# Interface substitutions in an antibody Fv designed against a Rieske domain protein

Target, a Rieske domain-containing protein from Actinomycetes: MELSTPIHVCDAGDVPRGEGIRIARDDLPEPIAVFNDDGQFFALSDTCSHGQSSLADGEIVNSQIECALHWARFDLKTGDVCALPALLPVTSYPVTVDGDRVLLSISTEGDE

Starting Fv: VH: EVQLVESGGGLVQPGRSLRLSCTTSGFTFSRGFMSWFRQAPGKGLEWVGFILSKSSGYTAEYAAFVKGRFTISRDDSRSIAYLQMTSLKPEDTAVYYCSRYLYGDPPTPYWGQGTLVTVSS VL: DILMTQTPLSLSVTPGQPASISCKSSQSDDEEYLILLLYWYLQKPGQSPQLLIYEGSNLVSGVPERFSGSGSGTDFTLKIRRVEAEDVGVYYCMQIGDNTFTFGQGTKVEIK

Predicted complex (target, then binder):
Amino acid sequence: MELSTPIHVCDAGDVPRGEGIRIARDDLPEPIAVFNDDGQFFALSDTCSHGQSSLADGEIVNSQIECALHWARFDLKTGDVCALPALLPVTSYPVTVDGDRVLLSISTEGDE
Amino acid sequence: EVQLVESGGGLVQPGRSLRLSCTTSGFTFSRGFMSWFRQAPGKGLEWVGFILSKSSGYTAEYAAFVKGRFTISRDDSRSIAYLQMTSLKPEDTAVYYCSRYLYGDPPTPYWGQGTLVTVSS
Amino acid sequence: DILMTQTPLSLSVTPGQPASISCKSSQSDDEEYLILLLYWYLQKPGQSPQLLIYEGSNLVSGVPERFSGSGSGTDFTLKIRRVEAEDVGVYYCMQIGDNTFTFGQGTKVEIK
């Protein structure tokens, strides 16, 4: 399938350290959570694979995101399961920061 | 097609060790946790433990009955999960299953056919 | 540690009649959303366990609609509206806990 041009989704200053924001737009395949983990930016599917809550509303602990509803945890870089009740990974989206612009790379072909 | 095949079961004396293997194919092994379950003959299902992915440092969790005696490991390059059992007791006699959740709507656990471990003099 | 108590442990049912299996969690009544951590399995004779119901009430694709799951608090129920010969086997509830999976004792369903 085709690779997309990186998409500008927010500015670095829009996401305080230790926090995430939810981005839902028509040019994205799904709602995406963008996280600022101590100056490093990561992006995951915003819907927790368990229980369908927003990951952007969760807490970042040790470079993992904890879902607010049921304590499921995922690795910020990979989206891999770090704690039950999460059962499957969430999608991780590559992030590039260009100046103050946070850019996502979207692919319809998964490595998953 | 998704396959999980347990092997390494057999008859073993109490106090001895045995390693089980779960050979898998048909899915991306590295991106999920692997679980072990068991079922004593004529008895119910029990969870044994699981091992997380490389992203989580291959952290493993165990049921209280086996903690300290069993070790779960995995080889992502070969798509194999292992259950190392030591200090085996007669009450460890069971069919051992490996299991993996895979994508679907809903996520569905896949189980192998099981391998029998008999701990007896 | 979680204990899951199933009742009855054995059921003998006339074909076409209903069956009901109860499962109770030892967790506190104050635990919200336990039903989202509850799963029902069927193990047919000579087979590996198969998932029937996820998150308390949702049927896995391909499971007949005669099966249903419900519950609230710490009490959960699996029902079969009209038992058929293919429904024989042992039914297990299972709860996901703090990085654990805990099964009930099982309920053997037989045709009389």
């Amino acid at each position: 399938m085709e690779l997309s041009t990186p998409i500008h989704v927010c500015d670095a200053g829009d996401v305080p350290r230790g926090e995430g924001i939810r981005i839902a737009r028509d040019d994205l395949p799904e709602p995406i959570a963008v996280f600022n983990d101590d100056g490093q930016f990561f992006a995951l599917s915003d819907t927790c694979s368990h229980g369908q809550s927003s990951l952007a509303d969760g807490e970042i602990v040790n470079s993992q995101i904890e879902c607010a509803l049921h304590w499921a945890r995922f690795d910020l870089k990979t989206g891999d399961v770090c704690a039950l009740p999460a059962l499957l990974p969430v999608t991780s989206y590559p992030v590039t920061v260009d100046g103050d612009r946070v850019l996502l790379s979207i692919s319809t072909e998964g490595d998953e | 097609e998704v396959q999980l095949v347990e092997s390494g079961g057999g008859l073993v004396q109490p106090g001895r060790s045995l390693r089980l293997s779960c050979t898998t194919s048909g899915f991306t092994f590295s991106r999920g946790f692997m679980s072990w379950f068991r079922q004593a003959p004529g008895k119910g299902l029990e969870w044994v433990g699981f091992i997380l992915s490389k992203s989580s440092g291959y952290t493993a969790e165990y049921a209280a009955f086996v903690k300290g005696r069993f070790t779960i490991s995995r080889d992502d390059s070969r798509s194999i999960a292992y259950l190392q059992m030591t200090s085996l007791k007669p009450e460890d006699t069971a069919v051992y299953y490996c299991s993996r959740y895979l994508y679907g709507d809903p996520p569905t656990p896949y189980w192998g056919q099981g391998t029998l471990v008999t701990v007896s003099s | 540690d979680i204990l899951m108590t199933q009742t009855p442990l054995s059921l003998s049912v006339t074909p076409g009649q209903p069956a009901s299996i109860s499962c109770k969690s030892s967790q506190s009544d104050d635990e919200e959303y336990l039903i989202l951590l509850l799963y029902w399995y069927l193990q047919k004779p000579g087979q590996s366990p198969q998932l029937l119901i996820y998150e308390g009430s949702n049927l896995v694709s391909g499971v007949p609609e005669r099966f249903s799951g419900s519950g609230s608090g710490t009490d959960f129920t699996l029902k079969i509206r009209r038992v058929e010969a293919e429904d024989v086997g042992v039914y297990y509830c299972m709860q996901i806990g703090d990085n654990t999976f805990t099964f009930g004792q099982g309920t053997k369903v037989e045709i009389k």

The site consists mostly of target loops. Polar Thr78 and Asp80 lead into a largely hydrophobic stretch from Val81 to Val90, with His50, Leu69 and His70 alongside. Numbering is sequential along each chain. Binder residues are labelled heavy or light, and unlabelled residues belong to the target.

All structures and binding effects described here are computed predictions, not experimental findings. Each mutant is compared with the reference, the best design so far, which is initially the starting Fv.

## 1. Heavy p.Ser55Gly/p.Ser56Ala/p.Tyr101Gly, light p.Tyr39Asp

Heavy Ser55 hydrogen-bonds to Thr78 and Asp80, and heavy Ser56 to the Val81 backbone. Heavy Tyr101 rests on Leu87 and Leu88, while light Tyr39 grazes His50 and Leu87. The mutant is predicted to be a far weaker binder than the reference. No reliable pose emerges, and the loss cannot be assigned to one substitution.

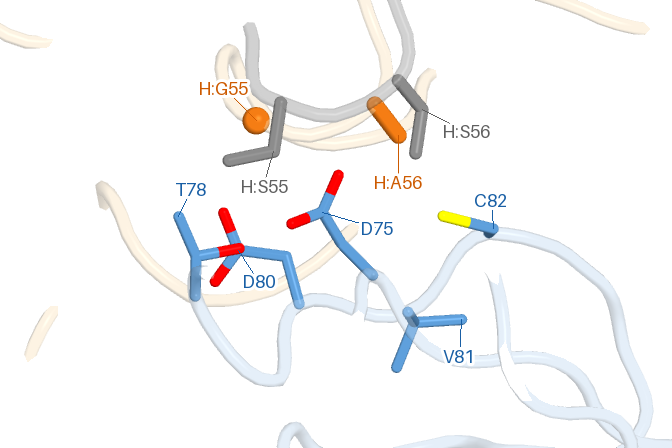
Heavy p.Ser55Gly/p.Ser56Ala near Thr78, Asp80 and Val81, with old side chains gray, new ones orange and target residues blue. The close-ups each come from a single predicted structure, whose polar contacts are dashed; the discussion ignores those that don't recur across predictions.

## 2. Heavy p.Arg31Lys/p.Leu102Gly, light p.Leu37Phe/p.Asn99Asp

Heavy Arg31 forms a salt bridge with Asp80, and heavy Leu102 brushes Leu88. Light Leu37 contacts Pro85, and light Asn99 meets Ala83 and the Leu84 backbone. The modelled complex binds less tightly than the reference. Heavy Lys31 lacks the salt bridge and light Asp99 loses Ala83, although light Phe37 reaches Trp71. The missing charge pair may contribute, but its effect is not isolated.

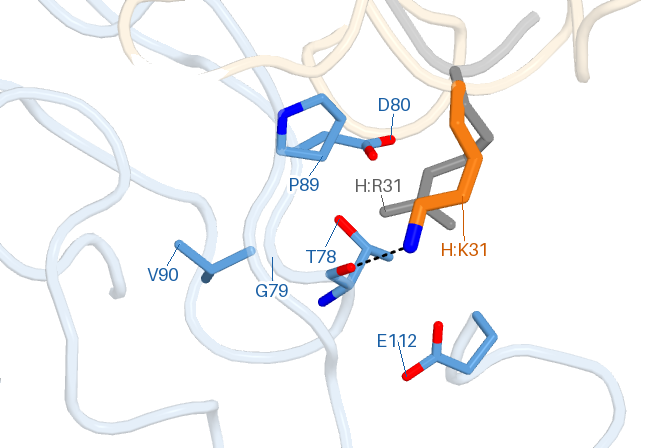
Heavy p.Arg31Lys beside Thr78, Asp80 and Pro89.

## 3. Heavy p.Leu52Thr

Heavy Leu52 lies against Cys82. The predicted effect of threonine here is to weaken binding. The Cys82 contact survives, while heavy Ser55 loses its packing against Asp75 and Asp80. The shorter, more polar threonine probably covers the cysteine less well.

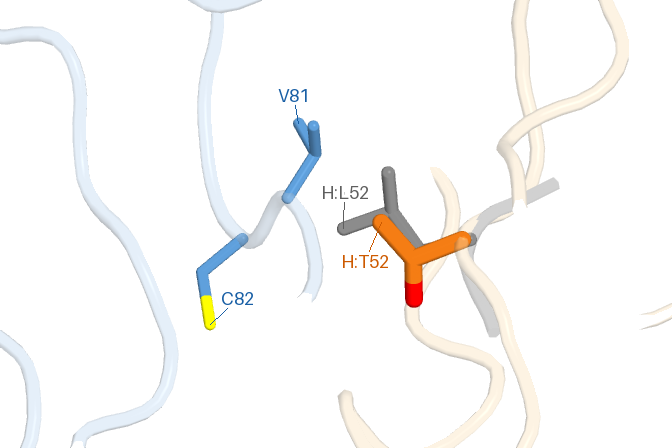
Heavy p.Leu52Thr with Val81 and Cys82.

## 4. Heavy p.Phe33Tyr

Heavy Phe33 sits among Val81, Leu84 and Leu87. The tyrosine mutant is computed to be a far weaker binder than the reference. Its ring keeps those partners, and light Leu36 loses His70. These contacts hardly explain so large a drop, though a hydroxyl may be costly to bury among hydrocarbon side chains.

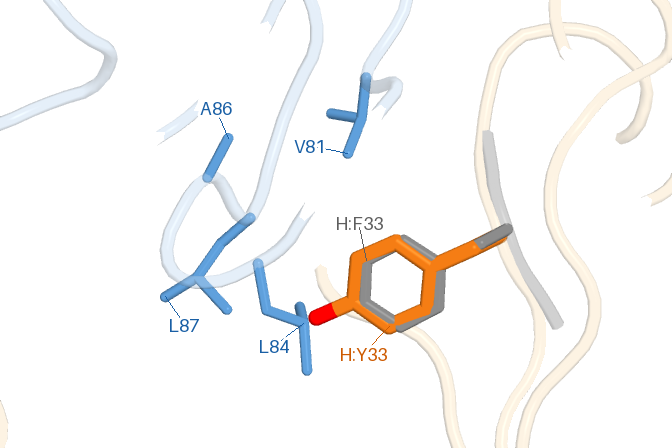
Heavy p.Phe33Tyr among Val81, Leu84 and Leu87.

## 5. Heavy p.Tyr101Leu

Heavy Tyr101 covers Leu87 and Leu88. With leucine in its place, the complex is predicted to bind far less tightly than the reference. The pose is too uncertain to assign contacts. Hydrophobicity alone appears insufficient, perhaps because this position needs a broad, flat ring.

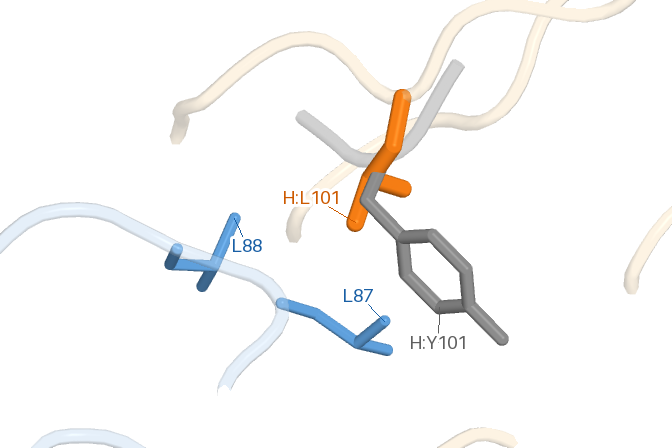
Heavy p.Tyr101Leu beside Leu87 and Leu88.

## 6. Heavy p.Arg31Gln/p.Phe33Val/p.Leu102Trp/p.Tyr103Phe

Heavy Arg31 pairs with Asp80, and heavy Phe33 contacts Val81, Leu84 and Leu87. Heavy Leu102 skims Leu88, while heavy Tyr103 leans on it and hydrogen-bonds to the Pro89 backbone. Together, the substitutions greatly weaken predicted binding. No dependable pose is obtained. A charge, a ring and a hydroxyl disappear as a bulky tryptophan arrives, so the causes cannot be separated.

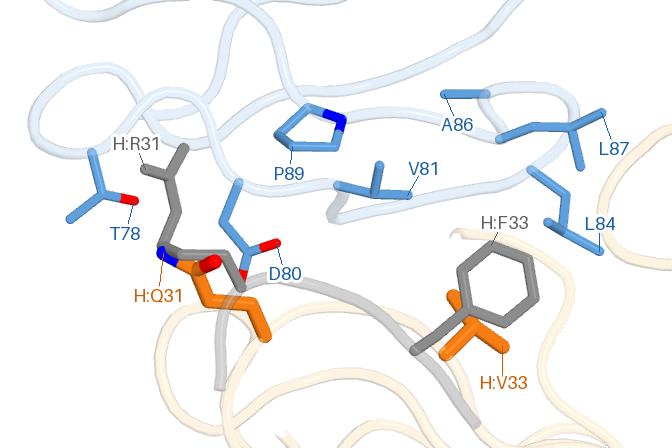
Heavy p.Arg31Gln/p.Phe33Val with Asp80, Val81, Leu84 and Leu87.

## 7. Heavy p.Tyr101Phe/p.Tyr103Phe, light p.Leu37Tyr/p.Asn99Thr

Heavy Tyr101 contacts Leu87 and Leu88, and light Leu37 contacts Pro85. Heavy Tyr103 and light Asn99 hydrogen-bond to the backbones of Pro89 and Leu84, respectively. This mutant is expected to be a much weaker binder than the reference. Its placement on the target is uncertain. Disruption of those backbone hydrogen bonds is one possible cause.

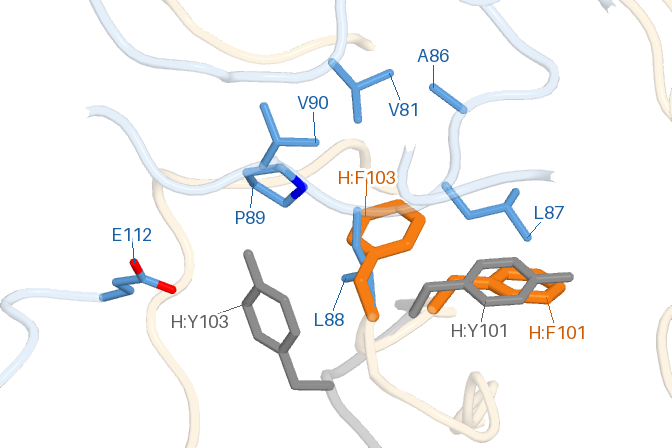
Heavy p.Tyr101Phe/p.Tyr103Phe, overlaid on the reference pose, near Leu87, Leu88 and Pro89.

## 8. Heavy p.Arg31Lys/p.Phe33Leu/p.Ser56Asn/p.Leu102Gly

Heavy Arg31 engages Asp80, heavy Phe33 the patch around Leu84, and heavy Ser56 the Val81 backbone. Heavy Leu102 only just reaches Leu88. The mutant complex is modelled as binding far less tightly than the reference. Without a trustworthy pose the cause stays open, although mutant 4 makes heavy position 33 a suspect.

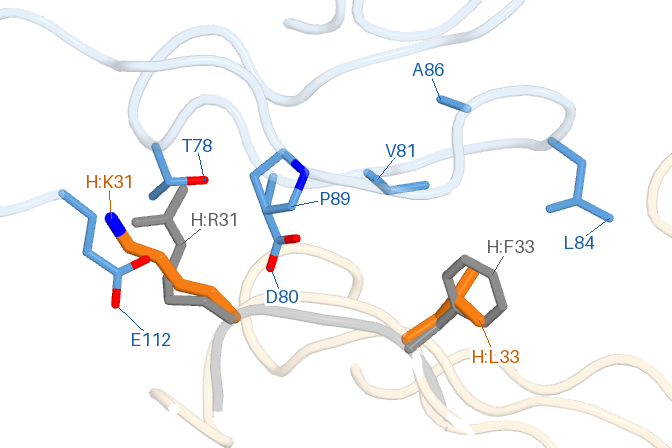
Heavy p.Arg31Lys/p.Phe33Leu with Asp80, Val81, Leu84 and Pro89.

## 9. Light p.Tyr33Lys

Light Tyr33 rests against Leu69. Lysine leaves predicted binding about as it is, and the reference is retained. Light Lys33 keeps the contact and adds a hydrogen bond to the Leu69 backbone, while heavy Ser55 loses packing against Asp75 and Asp80. Lysine's long aliphatic stem may stand in for the ring.

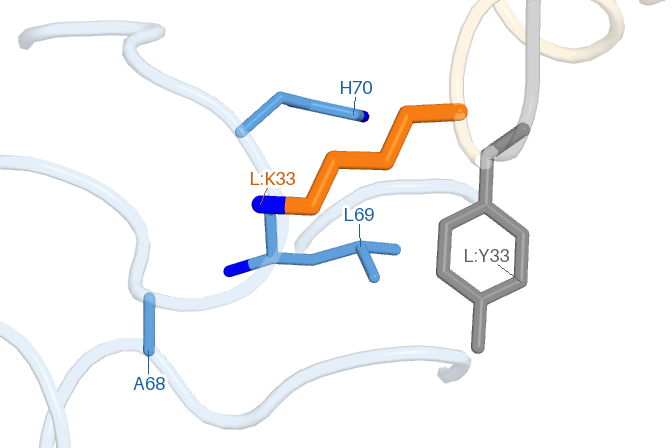
Light p.Tyr33Lys beside Ala68, Leu69 and His70.

## 10. Heavy p.Tyr103Phe, light p.Leu37Asn/p.Tyr39Arg/p.Phe101Leu

Heavy Tyr103 engages Leu88 and the Pro89 backbone. Light Leu37 contacts Pro85, light Tyr39 grazes His50 and Leu87, and light Phe101 meets Leu84. The mutant is a weaker predicted binder than the reference. Lacking the hydroxyl, heavy Phe103 loses the Pro89 hydrogen bond and scarcely reaches Leu88. Light Asn37 and light Leu101 keep their partners, but heavy Phe33 loses Val81 and heavy Ser53 its bond to Asp80. The penalty may be spread across the interface.

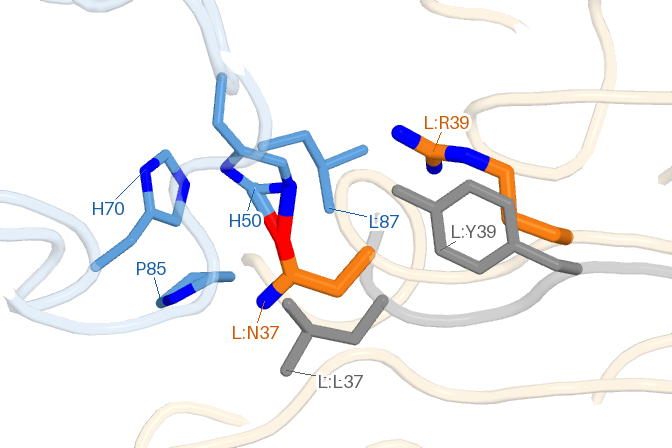
Light p.Leu37Asn/p.Tyr39Arg with His50, His70, Pro85 and Leu87.

## 11. Light p.Phe101Ile

Light Phe101 presses against Leu84. The isoleucine complex is computed to bind less tightly than the reference. Leu84 remains in contact, but heavy Phe33 loses Val81, as it does in mutant 10 with leucine here. The light-chain ring may therefore help seat the hydrophobic patch against the heavy chain.

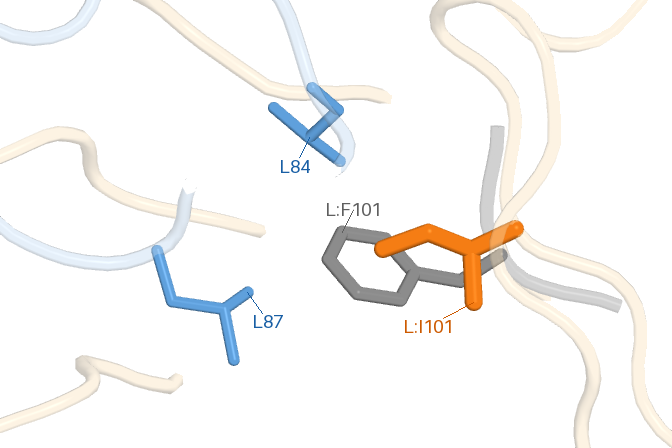
Light p.Phe101Ile beside Leu84 and Leu87.

## 12. Heavy p.Ser56Ala

Heavy Ser56 hydrogen-bonds to the Val81 backbone. The predicted effect of alanine is to strengthen binding, and this mutant becomes the reference. Heavy Ala56 trades the hydrogen bond for contact with Cys82. A methyl group plausibly suits this nonpolar spot better than a hydroxyl that must shed water. Heavy Ser55 again loses packing against Asp75 and Asp80, suggesting that this loss does not by itself explain mutant 3.

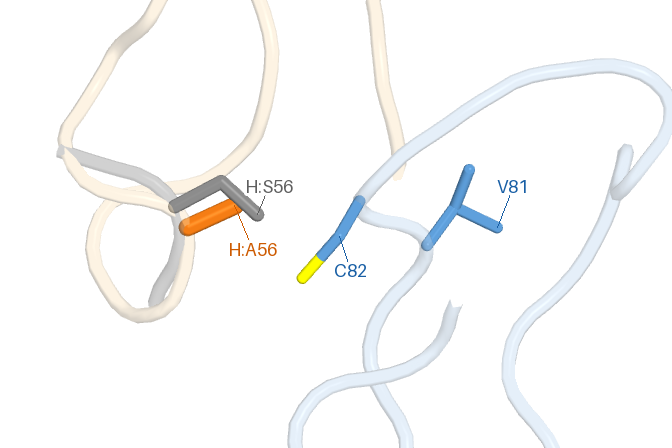
Heavy p.Ser56Ala with Val81 and Cys82.

## 13. Heavy p.Tyr101Phe/p.Pro106Gly, light p.Ile35Tyr/p.Leu36Tyr

In the updated reference, heavy Tyr101 contacts Leu87 and light Leu36 contacts His70. Heavy Pro106 and light Ile35 have no consistent target partner. The mutant is predicted to be a stronger binder and becomes the reference, carrying all four substitutions forward with heavy Ala56.

Heavy Phe101 retains Leu87, and light Tyr36 keeps His70 while adding a backbone hydrogen bond with His50. Heavy Gly106 and light Tyr35 still make no lasting contact. Elsewhere, heavy Arg31 bonds to the Val90 backbone, heavy Tyr103 settles against Pro89 and light Tyr39 against Leu87, while light Asn99 loses Ala83. The loops may fit more closely overall, but no single substitution can be credited.

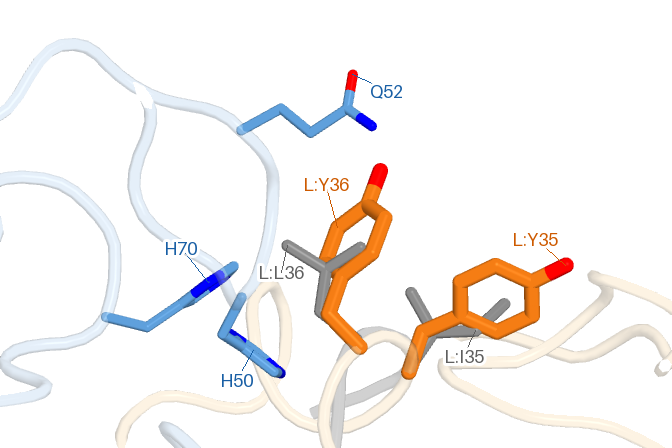
Light p.Ile35Tyr/p.Leu36Tyr near His50, Gln52 and His70.

## 14. Heavy p.Phe33Ser

Heavy Phe33 still contacts Val81, Leu84 and Leu87. The serine complex is expected to bind far less tightly than the reference. Heavy Ser33 makes no stable contact, and despite some new packing elsewhere, the hydrogen bonds from heavy Arg31 to Val90 and heavy Ser53 to Asp80 disappear. Removing the ring probably leaves a cavity and unsettles neighbouring polar contacts.

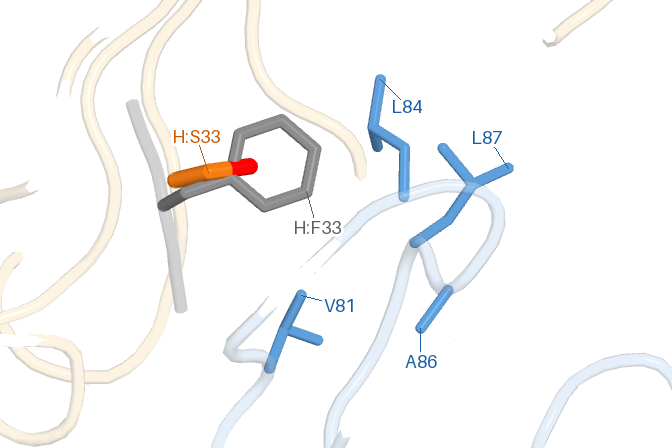
Heavy p.Phe33Ser among Val81, Leu84 and Leu87.

## 15. Heavy p.Leu102Ile

Heavy Leu102 makes only glancing contact with Leu88. Isoleucine leaves computed binding essentially unchanged and is not carried forward. Its contact is equally marginal, which probably explains why this conservative exchange is tolerated.

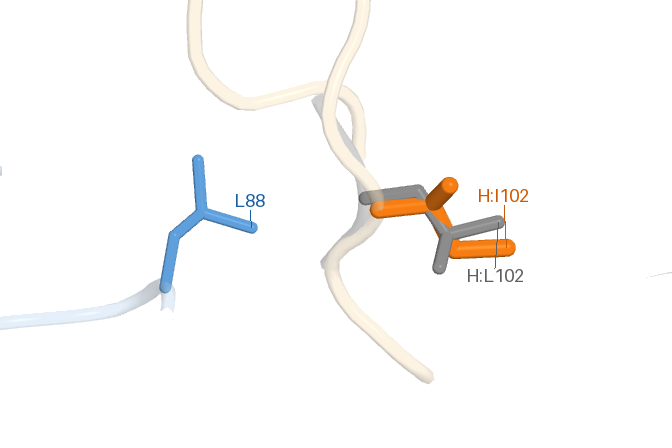
Heavy p.Leu102Ile beside Leu88.

## The best design and the target's preferences

Mutant 13 is the best design overall and is predicted to bind far more strongly than the starting Fv. It carries heavy p.Ser56Ala/p.Tyr101Phe/p.Pro106Gly and light p.Ile35Tyr/p.Leu36Tyr.

Final Fv: VH: EVQLVESGGGLVQPGRSLRLSCTTSGFTFSRGFMSWFRQAPGKGLEWVGFILSKSAGYTAEYAAFVKGRFTISRDDSRSIAYLQMTSLKPEDTAVYYCSRFLYGDGPTPYWGQGTLVTVSS VL: DILMTQTPLSLSVTPGQPASISCKSSQSDDEEYLYYLLYWYLQKPGQSPQLLIYEGSNLVSGVPERFSGSGSGTDFTLKIRRVEAEDVGVYYCMQIGDNTFTFGQGTKVEIK

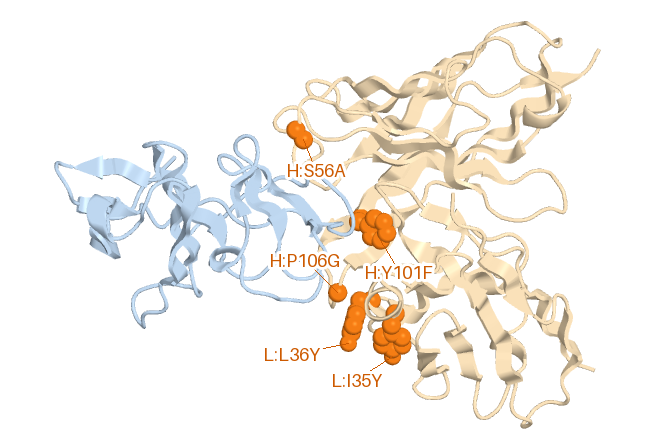
The final complex, with the target pale blue, the binder pale orange and side chains that differ from the start as orange spheres.

The predictions favor an aromatic core over Val81, Leu84 and Leu87: phenylalanine at heavy 33 and light 101, and phenylalanine or tyrosine at heavy 101. Beside Cys82 they favor nonpolar side chains, leucine at heavy 52 and alanine at heavy 56.

Around this core, the preferred design anchors Asp80 through heavy Arg31, heavy Ser53 and heavy Ser55. It hydrogen-bonds to the target backbone through heavy Tyr103 and light Asn99, and sets light Tyr36 against the histidines. Support for these residues is less direct, since none is changed alone. Light 33 accepts lysine and heavy 102 accepts isoleucine with little predicted effect.

The predictions argue against replacing core rings with aliphatic or small side chains, and against hydroxyl-bearing residues at heavy 33, 52 or 56, even where one offers a hydrogen bond.